Student: The target is bacterial ferrous iron transport protein A.

Its sequence: MSNSSNSNPPVPLDTLPLGSKCRIEFFAEETESLIRLMEMGLIPGSVAVIERTAPLNSPFSLRLTGTTLAVRRDDASKVMVTLLDS

The starting nanobody: QVQLVESGGGLVQAGGSLRLSCAASGSISSLSSMGWYRQAPGKERELVAAIGIETGATYYADSVKGRFTISRDNAKNTVYLQMNSLKPEDTAVYYCAALDLGTFKFYWGQGTQVTVSS

Backbone model:
Amino acid sequence: MSNSSNSNPPVPLDTLPLGSKCRIEFFAEETESLIRLMEMGLIPGSVAVIERTAPLNSPFSLRLTGTTLAVRRDDASKVMVTLLDS
Amino acid sequence: QVQLVESGGGLVQAGGSLRLSCAASGSISSLSSMGWYRQAPGKERELVAAIGIETGATYYADSVKGRFTISRDNAKNTVYLQMNSLKPEDTAVYYCAALDLGTFKFYWGQGTQVTVSS
């Protein structure tokens, strides 16, 4: 049982640095692109690692188990995540 | 699918309290989270509070931290928002929402008006 979950509220995915490990908790908004990402495995409960961020309008690269997803910065700002300890 | 029914909105003086309820029914076995959004006139809808069904994790917008509390009654599939120390800027239509992983869709309630007079 983790002792950090109650005092560590979810934050937008796009605020976390490269290499961060996080768990998807909530979506701040419903969009068509986020629904497609959910269908590809970006759902609450999933664990992801931020592999790469790129400047200006470039998508985030998220590593899930066995796959990598490109997530637009606009969408990343709407994905609420909990930073996980390594 | 999923039907969400809100209740508990109304008119209250600043500093007062209200408790919103949202009862979920239908095909609810795949719900992953439930939460409350609000929309004031001329503004975009914003997430106020959310709770994870499986994990119990909670989220609150900075503007409501310490004043609002989200909770869930697992036996009744009902989520509550206890709103204390209400301010005029909390005036909005409050919507219950749930994410269903069986359909990959958000489901929304009809909304309940909360009006805080100064």

Tutor: Everything said here about structures and binding comes from computed predictions, not measurements.

Student: Numbering each chain sequentially, what does the binder substitution L99D do?

Tutor: Predicted affinity is much lower. L99, in CDR3, rests against the target's M38 and P44, and with aspartate the binder has no reliable placement. A charge probably suits that nonpolar patch poorly. The starting design remains our template, the best so far.

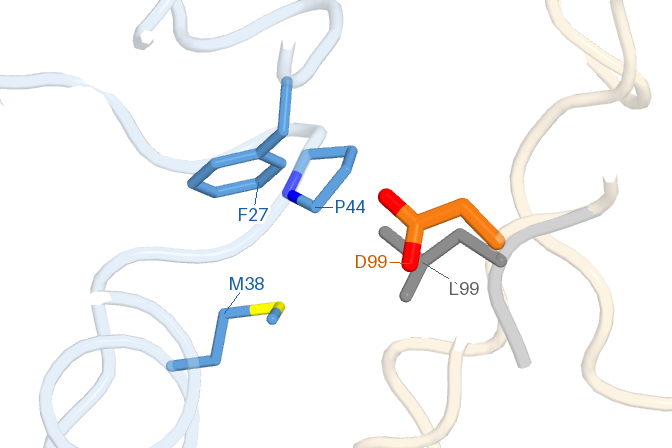
L99D overlaid on the earlier pose, with the old side chain gray, the new one orange and target F27, M38 and P44 blue. Each close-up shows one of several predicted models, with close polar atoms joined by dashes; the text goes by what most predictions agree on, which may be fewer bonds.

Student: What about G52L, T58D and F104L together?

Tutor: They lower predicted affinity. In CDR2, G52 and T58 only graze the target, while F104 in CDR3 covers target M38, E39 and I43. No dependable pose emerges, so the cause stays unresolved.

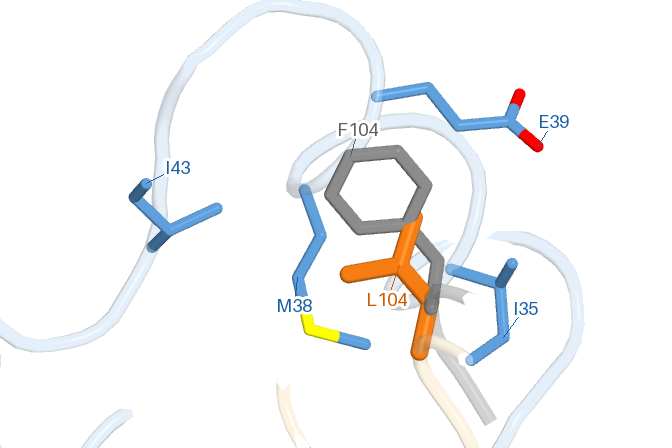
F104L beside target I35, M38, E39 and I43.

Student: And E54V, T58W and L99V?

Tutor: Predicted affinity is much higher, and this becomes the template. Where T58 brushed target P10 and F26, W58 lies against target N6 and hydrogen-bonds to it through the backbone. V99 keeps target M38 but leaves P44, and position 54 has no steady contact before or after. Binder L47 also gains target A28, while T55 and A57 gain target E25. The binder may sit more snugly overall, but this step cannot divide the credit.

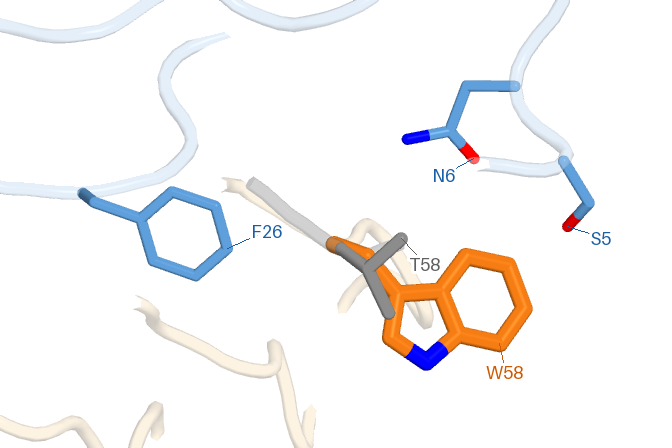
T58W with target S5, N6 and F26.

Student: How does A50S with F104Y fare?

Tutor: It has far lower predicted affinity. S50 still meets target F26, and Y104 keeps target M38 and E39 but loses I43. Binder S33 and A57 also come off target F26, and V99 off target M38. Either new hydroxyl could be unwelcome against these nonpolar side chains.

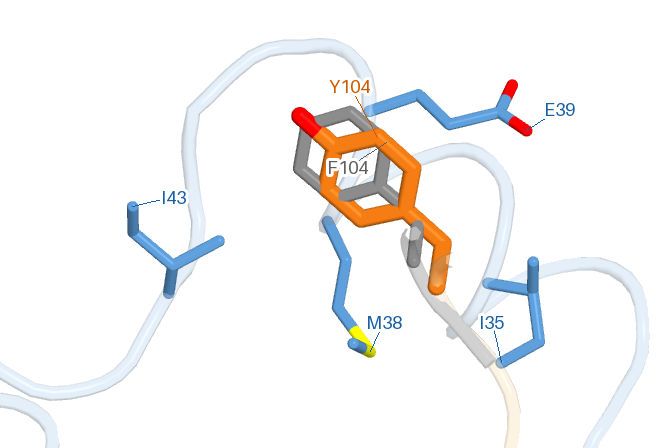
F104Y near target I35, M38, E39 and I43.

Student: What happens with Y59H and F106L?

Tutor: The pair lowers predicted affinity sharply, leaving no trustworthy pose. In the template, Y59 touches target P10, F26 and M80, and F106 spans target F27, E30, I35 and M38. Smaller side chains may fail to cover those surfaces, though either substitution could be responsible.

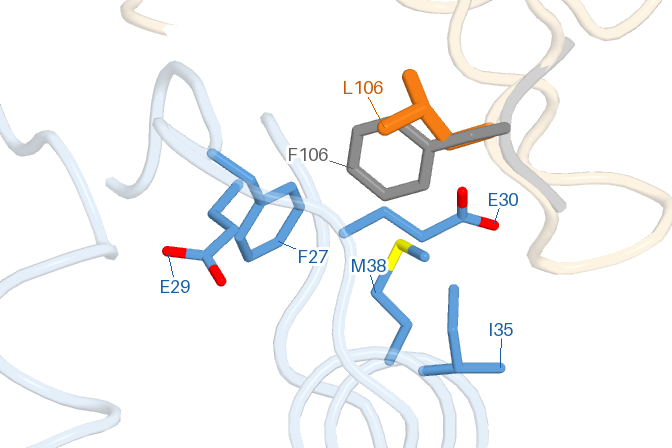
F106L laid onto the earlier pose, with target F27, E29, E30, I35 and M38.

Student: And G52F alone?

Tutor: Much lower predicted affinity, with no convincing placement. Binder G52 just skims target F26, and I infer that there is too little room for a ring.

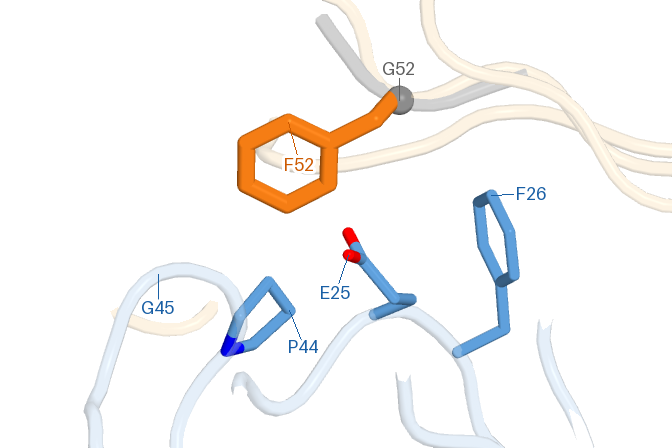
G52F overlaid on the earlier pose, with target E25, F26, P44 and G45.

Student: The next step combines S33M and A50Y.

Tutor: Predicted affinity comes out far lower. S33 in CDR1 and A50 in CDR2 both sit against target F26, and the variant has no reliable pose. Their small size plausibly leaves space for the target's ring, which bulkier residues would fill.

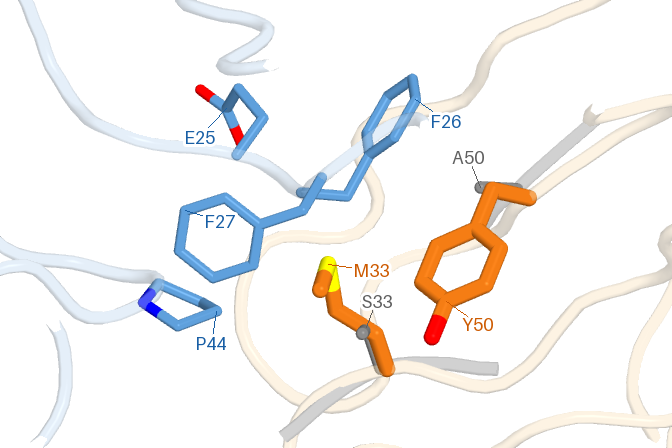
S33M and A50Y with target E25, F26, F27 and P44.

Student: What does F104R do?

Tutor: It lowers predicted affinity. R104 hydrogen-bonds to the backbone of target E39 and still touches E39 and I43, but gives up M38. The pose shifts: binder L47 gains a backbone hydrogen bond with target A28, and V99 reaches target P44. Meanwhile Y59 loses target P10, and W108 trades its hydrogen bond to target E30 for simple contact. The new bonds apparently do not repay the losses.

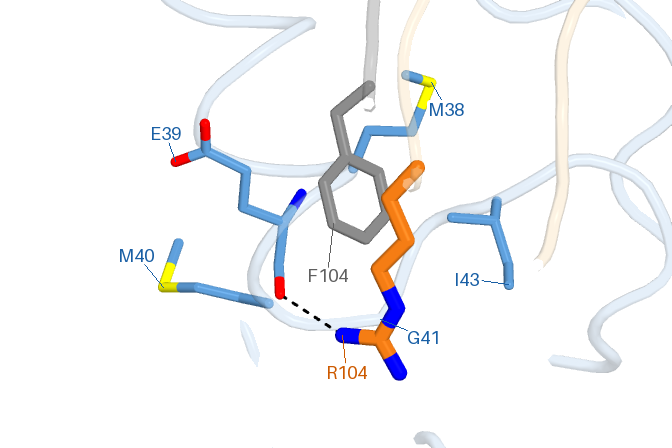
F104R with target M38, E39, M40, G41 and I43.

Student: How about A50F and T55D?

Tutor: Predicted affinity is far lower, and the pose is uncertain. Binder T55 lies against target R23 and E25 and hydrogen-bonds to E25. Aspartate might repel that glutamate, while phenylalanine replacing A50 might crowd target F26.

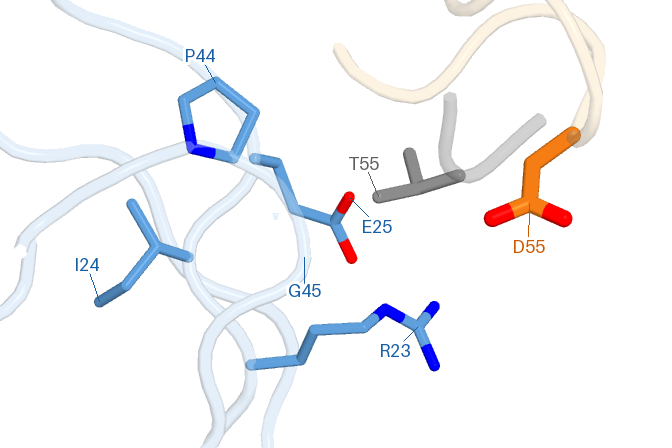
T55D laid onto the earlier pose, with target R23, I24, E25, P44 and G45.

Student: Then S32Y, W58T and F104Y?

Tutor: Together they give much lower predicted affinity. They alter three contact sites at once: S32 on target P44, W58 on target N6, and F104 on target M38, E39 and I43. Without a credible pose, the contacts cannot say which matters most.

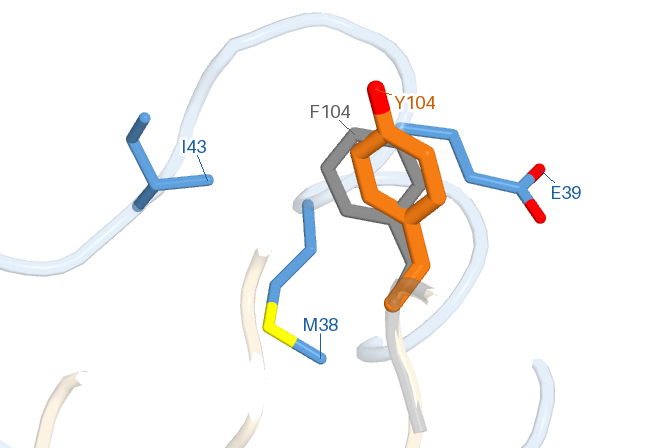
F104Y overlaid on the earlier pose, with target M38, E39 and I43.

Student: What comes of Y59V with F104L?

Tutor: Again predicted affinity is far lower, with no settled placement. The binder loses one ring facing target P10, F26 and M80 and another facing M38, E39 and I43. Both replacements are hydrophobic, so size or shape probably matters at one site at least.

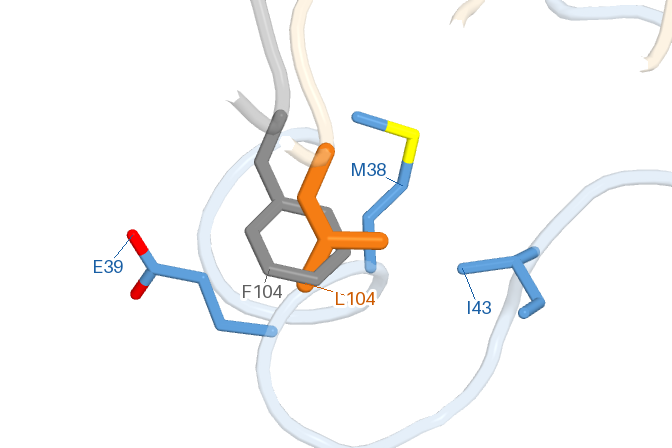
F104L beside target M38, E39 and I43.

Student: And V99L with F106V?

Tutor: That makes predicted affinity much lower and leaves the pose unresolved. V99, which touches target M38, reverts to leucine, while a short valine replaces the ring spanning target F27, E30, I35 and M38. Lost coverage is plausible, but the reversion may contribute.

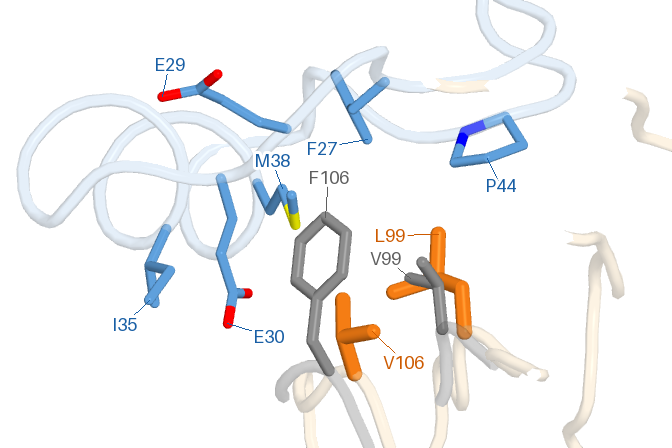
F106V and V99L with target F27, E29, E30, I35, M38 and P44.

Student: What does W58T do by itself?

Tutor: Predicted affinity is lower. Threonine loses the contact and backbone hydrogen bond with target N6 and merely grazes P10. Binder A57 also leaves target F26, and F106 leaves target M38. This isolates a contribution from tryptophan, perhaps through its broad surface against the target's N-terminal loop.

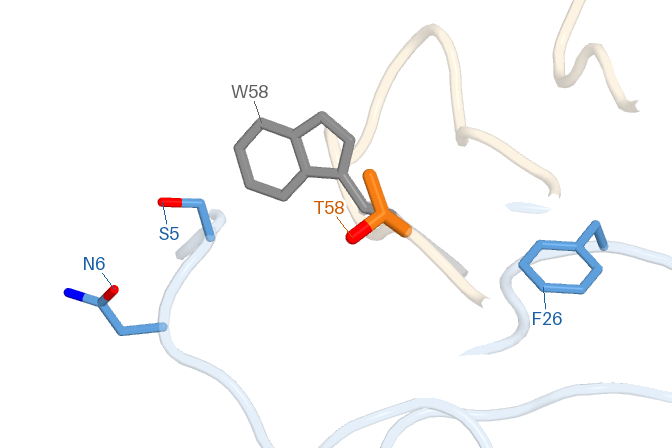
W58T with target S5, N6 and F26.

Student: And S32Y by itself?

Tutor: It is enough to make predicted affinity far lower. Binder S32 sits against target P44, and tyrosine yields no reliable pose, suggesting a space too tight for it.

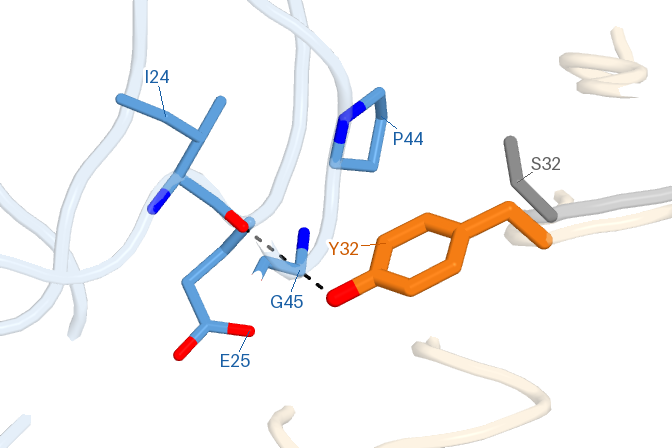
S32Y near target I24, E25, P44 and G45.

Student: How does L101I fare?

Tutor: Predicted affinity is higher, so I101 joins the template. Both residues contact target I43 from CDR3. Isoleucine branches closer to the backbone and may fit differently, but the contacts do not explain the gain.

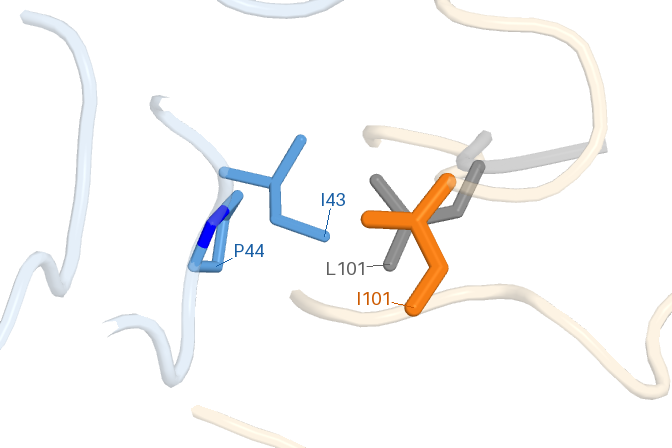
L101I beside target I43 and P44.

Student: What about A50N, I51Y and F104L?

Tutor: This step has much lower predicted affinity. N50 still meets target F26, Y51 loses the faint touch I51 had there, and L104 keeps target M38 and E39 without I43. Binder Y37 moves its hydrogen bond from the backbone of target F27 to that of A28, and L47 moves from target A28 to F26. Binder S33 leaves F26, while I101 gains target P44. The fit around F26 seems disturbed, though no substitution is isolated.

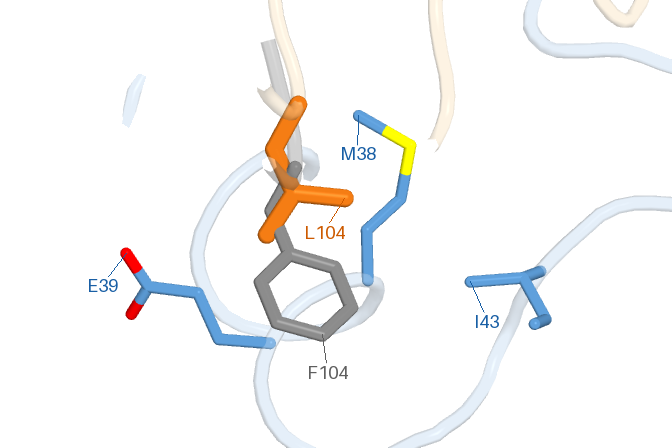
F104L with target M38, E39 and I43.

Student: What does W58T do on this template?

Tutor: It lowers predicted affinity here too. W58 now lies against target S4 and S5, whereas threonine only brushes P10, and binder A57 again loses target F26. Reaching the N-terminal loop seems useful even when the exact partners vary.

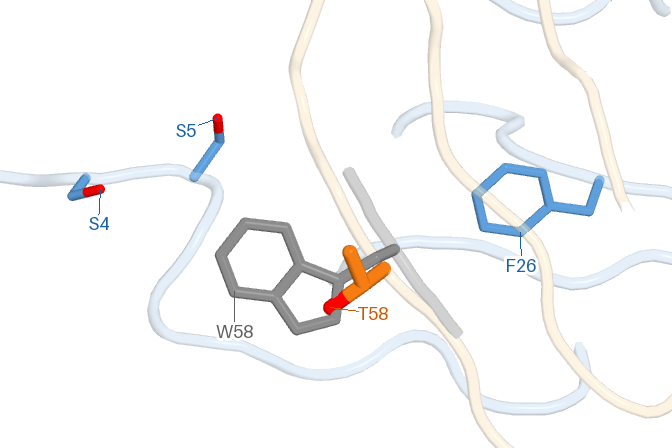
W58T near target S4, S5 and F26.

Student: And G56P with F104I?

Tutor: Predicted affinity is higher, and both enter the template. G56 had no steady contact, while P56 lightly touches target R23. I104 keeps target M38 and E39 but loses I43, and binder V99 and F106 both leave M38. These contacts do not account for the gain. Proline might stiffen CDR2, or isoleucine might suit the target's helix.

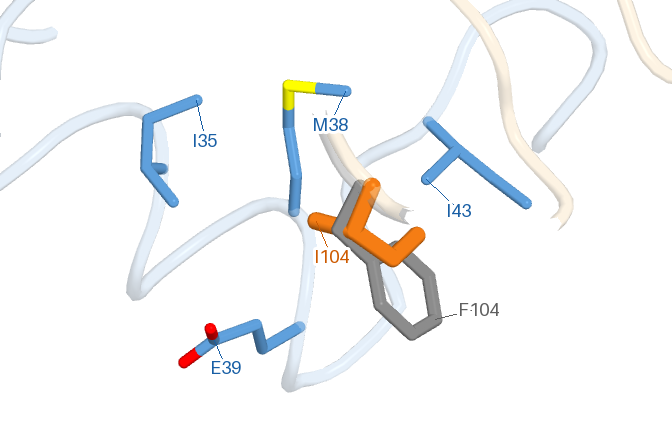
F104I beside target I35, M38, E39 and I43.

Student: Which design is best overall?

Tutor: This one, with much higher predicted affinity than the start. It carries E54V, G56P, T58W, L99V, L101I and F104I.

Its sequence: QVQLVESGGGLVQAGGSLRLSCAASGSISSLSSMGWYRQAPGKERELVAAIGIVTPAWYYADSVKGRFTISRDNAKNTVYLQMNSLKPEDTAVYYCAAVDIGTIKFYWGQGTQVTVSS

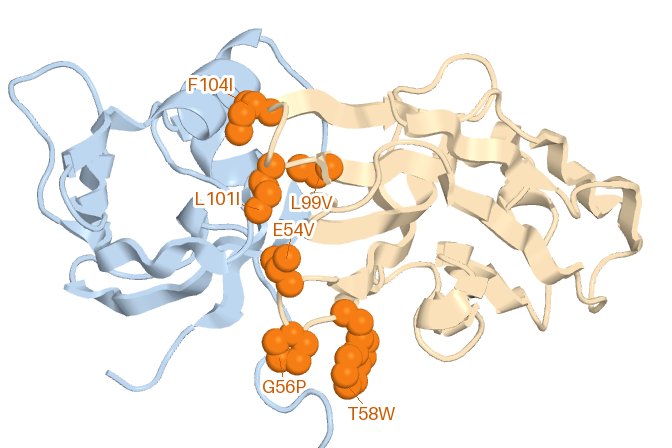
The final complex, with the target pale blue, the binder pale orange and side chains that differ from the start as orange spheres.

Student: So what does this target want from a binder?

Tutor: The predictions favor small binder residues around target F26, namely S33, A50 and G52, and a small S32 against target P44. They favor aromatics on broader surfaces: W58 along the target's N-terminal loop, Y59 over P10, F26 and M80, and F106 over F27, E30 and I35. The evidence for binder positions 33, 50, 59 and 106 comes only from combined substitutions.

In CDR3 they favor branched nonpolar side chains, with V99 on target P44, I101 on I43, and I104 on M38 and E39. The best design also retains hydrogen bonds from binder Y37 to the target's F27 backbone, T55 to E25, and W108 to E30.

They disfavor charge at binder positions 99 and 104, at least aspartate and arginine respectively, large rings at 32 and 52, and trimming W58 to threonine. Less certainly, they argue against enlarging A50 or shrinking Y59 and F106.